# A minibinder for Nocardia YbaB, substitution by substitution

We start with a 64-residue minibinder that lays two helices against its target, the nucleoid-associated protein YbaB from Nocardia.

Starting design: MNEKEVIKLLEELKKEFVKAVRAAYEELANTGGTEELAKKIIELAKEYQEAVESVIYKALFEKQ

Target: MVTDFAALEADATAQIHRMRRLAEDIAAIKVDHTSDDATVTAVVDGAGRLLDLRLTEGISRLSPTEFDSAVVTAASVAAQRALAVRGGLVEDFNSKVNKQQQGEQ

The predicted pose of the binder on its target:
């Protein structure tokens, strides 16, 4: 079946919009994680970069080793979650393209 | 650059970051400046992550 040119152009435009929305969603990723004792909260972006760190006065009860561990762990867990969120967005995008063009994989 | 060298460099960068975080805590935690300490650690993390990205970029695009 021959598809008219206007329909092909509309499909391409829709894909450009989906790609742009994906990029915006990735750019907007911000994930936080709070340590078990609630003294450290790390906020990271979709690349896992540390955007913010929130500390309570309770950190004064930690040893220096406990503190650096809490910071690294909070940042690492937040980064892992941010990368998982990003991966889910990409996977959802790919799944929608496949269902529209072919079928479920 | 081989994968063993990359891993070693990344481990060294992490150790330097942890050492710097600990030093910042020792300097600032007892002054009551949690906001100042947090800002310092954010700066340290930025430097660490930029160094990590540089190592990974070199490993991917500047082969030996």

Every structure and binding effect here is computed, and none is measured.

On the binder's first helix, Val18, Val21, Arg22, Tyr25 and Glu26 cover the target's helical patch around Pro64, Phe67 and Asp68. The second helix sets Leu37, Ala38, Ile41, Ile42 and Ala45 along the target's Leu55, Leu53 and Leu50. Binder Thr34 sits at one end of that row, while at the other, binder Gln49 and Glu53 meet target Arg49.

## Around the target's Ile59 and Phe67

Y25W+T34W, applied to this binder, yields a far looser predicted complex. Originally, binder Tyr25 hydrogen-bonds to the backbone of target Ile59 and Leu62, and binder Thr34 also touches Ile59. The mutant cannot be placed reliably. Perhaps the tryptophans crowd this corner, and tryptophan also lacks tyrosine's hydroxyl.

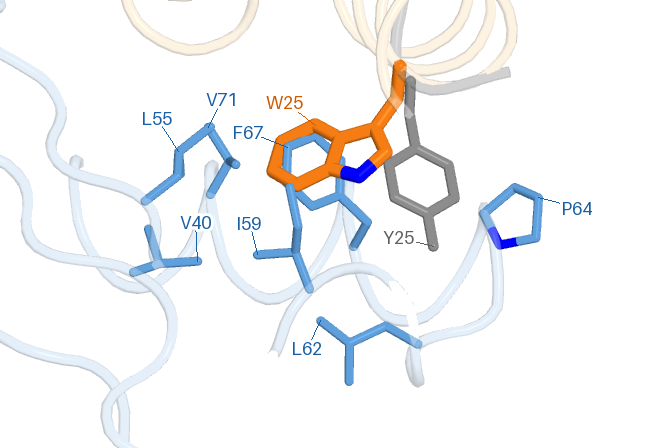
Y25W is overlaid on the earlier pose near target Ile59, Leu62 and Phe67, with the old side chain gray, the new one orange and target residues blue. Here and below, any dashes link polar atoms that lie close in one sampled model; the text follows the consensus of the predictions, so the two can differ.

For T34W+L37M, the predicted binding outlook is strongly negative. Binder Leu37 normally rests against target Leu55 and Phe67, but now no convincing arrangement emerges. Suspicion falls on the recurring Trp34, although it is never tested alone.

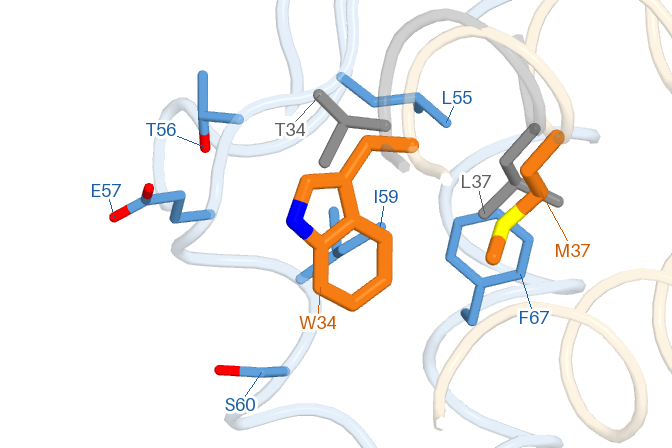
T34W+L37M appears beside target Leu55, Glu57, Ile59 and Phe67.

Upon Y25N+Q49E+E53Y, the complex is expected to form much less readily. The binder gives up both the Tyr25 ring and the salt bridge from its Glu53 to target Arg49. Either loss could matter, and the new contacts are uncertain.

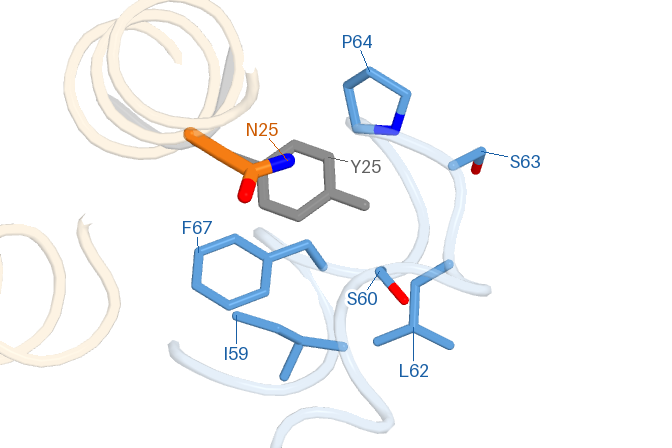
Y25N is superimposed on the earlier pose among target Ile59, Leu62, Pro64 and Phe67.

I41V+Q49H yields a binder predicted to be tighter. Binder Val41 keeps target Leu53 and Phe67 but no longer reaches Val71, and binder His49 lies against target Arg49 as glutamine did. Binder Tyr25 also trades packing against target Ile59 for Ser63. These contacts don't readily explain the gain. This mutant becomes the parent sequence, the best so far, on which further substitutions are made.

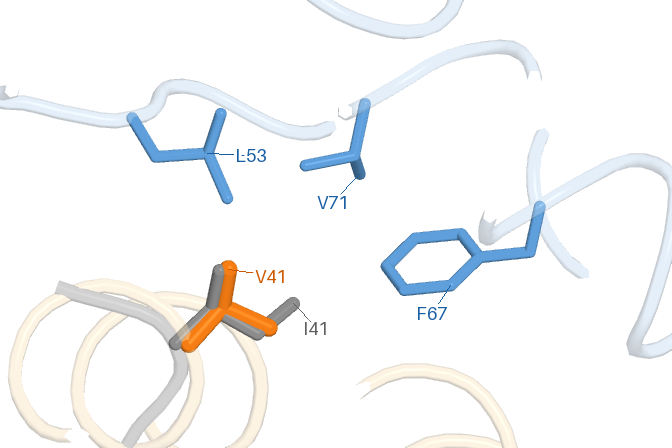
I41V is shown with target Leu53, Phe67 and Val71.

The computed outlook for E26I+T34K is positive, and both substitutions join the parent sequence. Binder Ile26 keeps the contact with target Pro64, offering that nonpolar ring a greasier partner. Binder Lys34 loses threonine's contact with target Ile59, but runs along Leu55, Thr56 and Glu57 and hydrogen-bonds to the Leu55 backbone. Either change might be responsible.

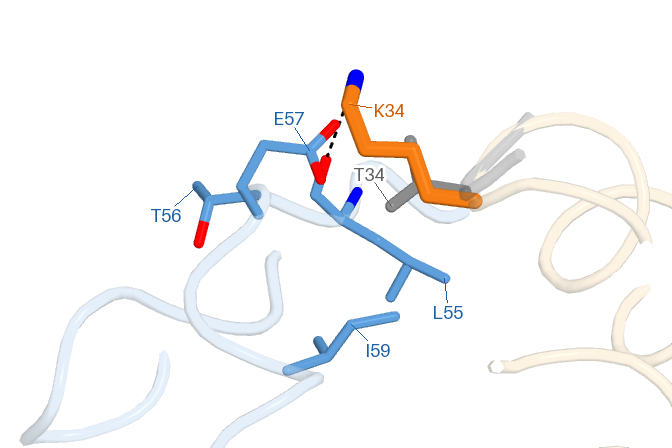
T34K is shown with target Leu55, Thr56, Glu57 and Ile59.

## The target's leucine row and neighboring helix

Upon F17I+A45E, the modelled complex forms far less readily. Binder Phe17 only grazes target Val72, whereas binder Ala45 sits against target Leu50. A charge beside that leucine could be costly, though we have no dependable mutant structure to check.

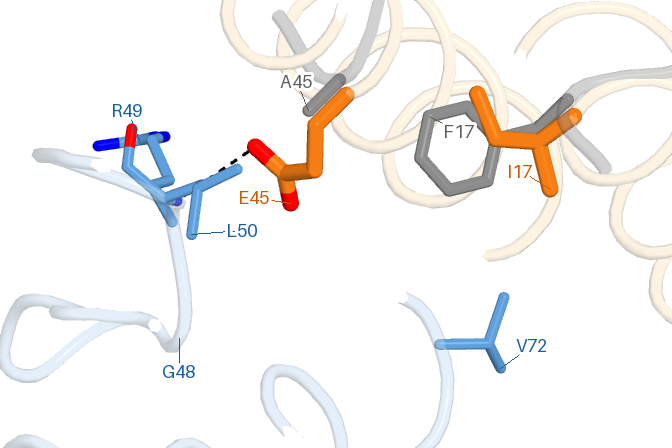
F17I+A45E appears with target Gly48, Arg49, Leu50 and Val72.

V21Y+H49E, applied to the parent sequence, gives much weaker predicted binding. Binder Val21 nestles among target Phe67, Asp68 and Val71, where tyrosine may not fit. The binder also loses its histidine beside target Arg49, and with the mutant's placement unresolved, the cause stays open.

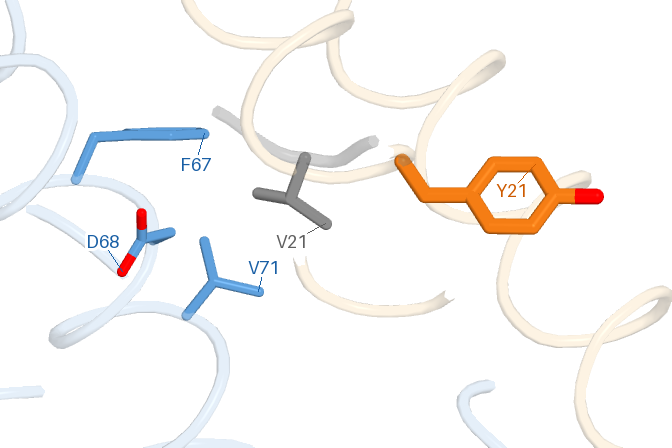
V21Y is overlaid on the earlier pose beside target Phe67, Asp68 and Val71.

For V6A+K34V, the predicted outlook is neutral, so the parent sequence stays. Binder position 6 makes no lasting target contact either way. Binder Val34 gives up lysine's hydrogen bond but touches target Leu55, Glu57 and Ile59, while binder His49 gains a hydrogen bond to the backbone of target Leu50. Lysine therefore seems replaceable.

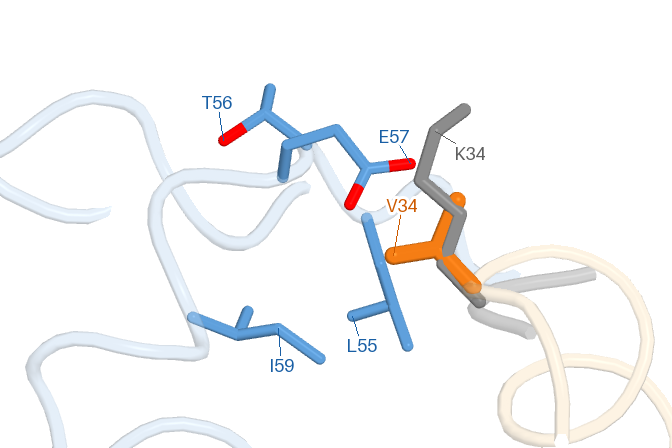
K34V is shown with target Leu55, Thr56, Glu57 and Ile59.

Upon K34W+A38F+I42L, we expect the complex to form much less readily. No clear binding mode survives. Binder Ala38 and Ile42 lie against the target strand around Leu53, and aromatic bulk at 34 and 38 may push their helix away.

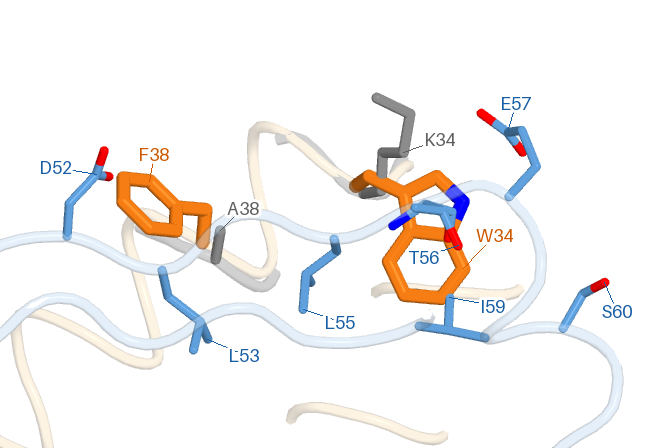
K34W+A38F is laid onto the earlier pose along target Leu53, Leu55 and Ile59.

## Around the target's Pro64 and Asp68

R22H+Y25D yields a far looser binder in the predictions, with no trustworthy geometry. It removes binder Arg22's salt bridge to target Asp68 and swaps the tyrosine covering target Pro64 and Phe67 for a short acid, probably a poor match for that nonpolar surface.

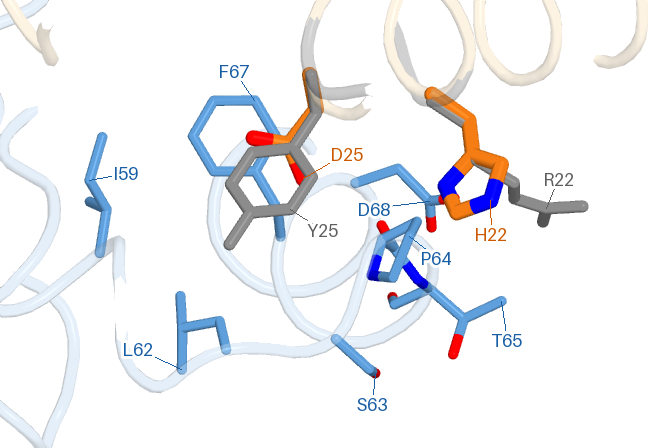
R22H+Y25D is overlaid on the earlier pose near target Pro64, Phe67 and Asp68.

The computed outlook for V18T+A45G is neutral, and the parent sequence is unchanged. Binder Thr18 keeps target Asp68 and adds Val72, while binder Gly45 nearly loses touch with target Leu50. A gain and a loss may cancel, or both may be unimportant.

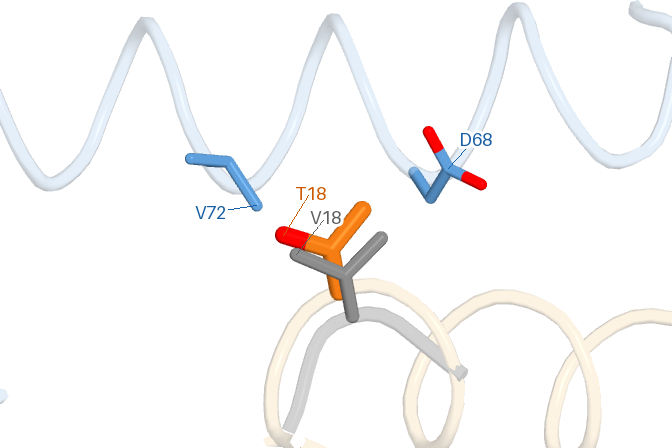
V18T is shown with target Asp68 and Val72.

Upon R22M+K34H, the complex is predicted to form less readily. Binder Met22 keeps target Pro64 and Thr65 but loses Asp68. Binder His34 adds target Ile59 but forfeits the backbone hydrogen bond, and binder Val21 slips off target Val71. These losses may add up, but we cannot single one out.

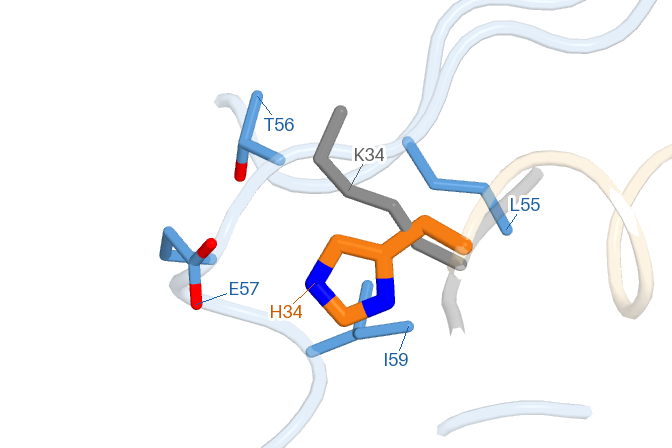
K34H is shown with target Leu55, Thr56, Glu57 and Ile59.

V21W+H49W gives a much looser modelled complex, whose contacts cannot be pinned down. Again a large ring replaces the binder's valine beside target Phe67, which suggests limited room. But again binder position 49 changes too, so losing the histidine is another possible explanation.

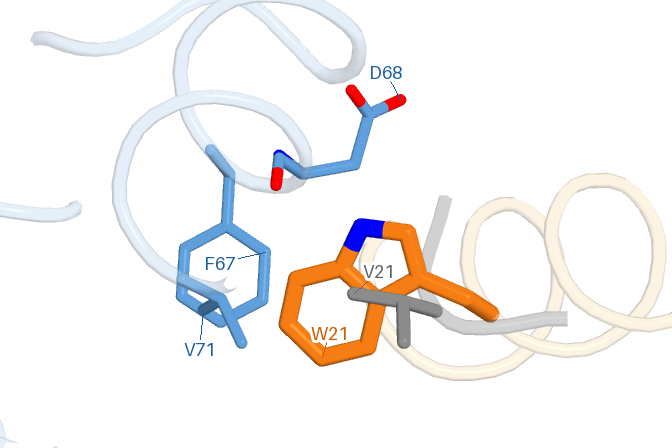
V21W is superimposed on the earlier pose beside target Phe67, Asp68 and Val71.

For K14N+Y25M+A38L, the predicted outlook is strongly negative, and the mutant finds no definite seat. Binder Lys14 merely brushes target Val72, so the other changes are likelier causes. Methionine lacks the tyrosine's ring and hydroxyl, and leucine may be too large against target Leu53 and Leu55.

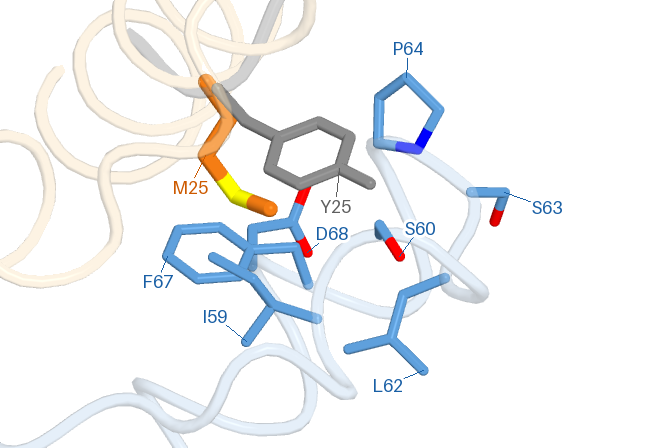
Y25M is laid onto the earlier pose among target Ile59, Leu62, Pro64 and Phe67.

Upon V18I+R22E, the complex is expected to form about as readily, so we keep the parent sequence. Binder Ile18 touches target Asp68 as valine did. Binder Glu22 replaces the salt bridge with a like charge near that aspartate, and binder Val21 loses target Val71. The contacts don't explain this tolerance, but the salt bridge appears dispensable, at least alongside Ile18.

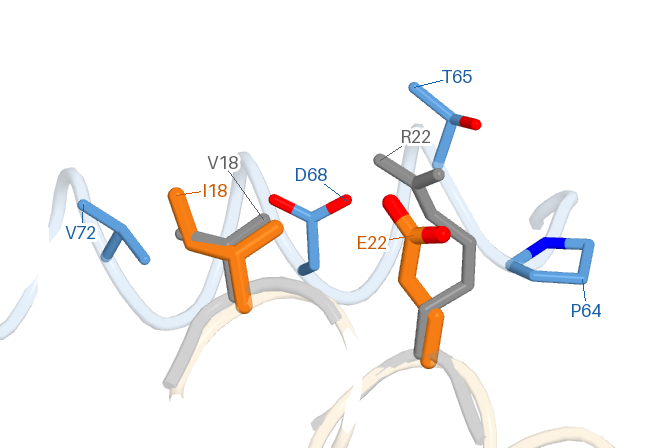
V18I+R22E appears with target Pro64, Thr65, Asp68 and Val72.

V18T+A29I+T31I, applied to the parent sequence, yields tighter predicted binding and is kept. Binder Thr18 again adds target Val72. Binder Ile29 reaches target Ile59 and Ser60, where alanine made no steady contact, while binder loop position 31 makes none before or after. The added nonpolar packing at 29 is a plausible cause, though no mutant isolates it.

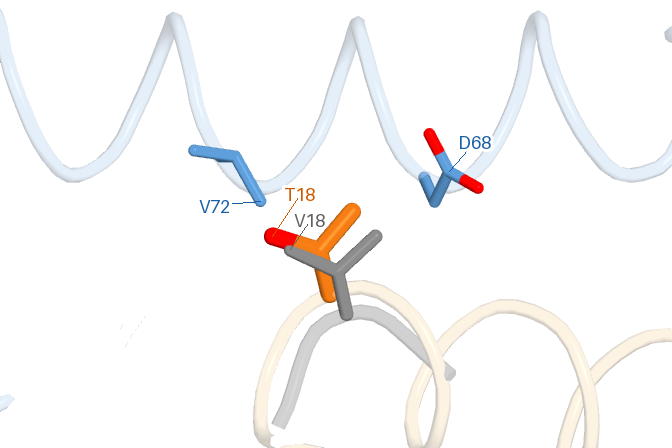
V18T is shown beside target Asp68 and Val72.

## The whole interface

That mutant is the best overall. It carries V18T+E26I+A29I+T31I+T34K+I41V+Q49H and is predicted to bind far better than the starting design.

Final design: MNEKEVIKLLEELKKEFTKAVRAAYIELINIGGKEELAKKVIELAKEYHEAVESVIYKALFEKQ

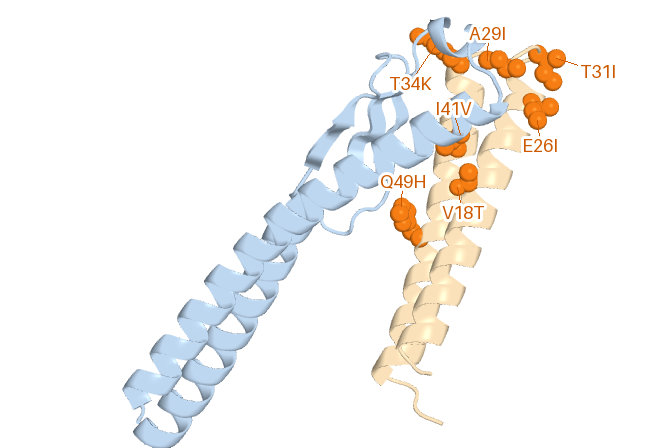
The final complex has the target in pale blue, the binder in pale orange and side chains that differ from the start as orange spheres.

So what does this target want? On the binder's first helix, the predictions favor tyrosine at 25, with its ring against target Pro64 and Phe67 and hydrogen bonds to the nearby backbone. They favor a compact valine at 21, and isoleucines at 26 and 29 each belong to an improved mutant. Position 18 accepts valine, threonine or isoleucine, and 22 need not always be positive.

On the second helix, they favor modest nonpolar side chains along the target's leucines: binder Leu37, Ala38, Val41, Ile42 and Ala45. Lysine or valine suits position 34. At the far end, binder His49 hydrogen-bonds to the backbone of target Gly48 and Leu50, and binder Glu53 pairs with target Arg49.

The cautions all come from combined substitutions, but the predictions favor keeping binder Tyr25 and avoiding large rings at 21, tryptophan at 34, bulk at 38 and a negative charge at 45.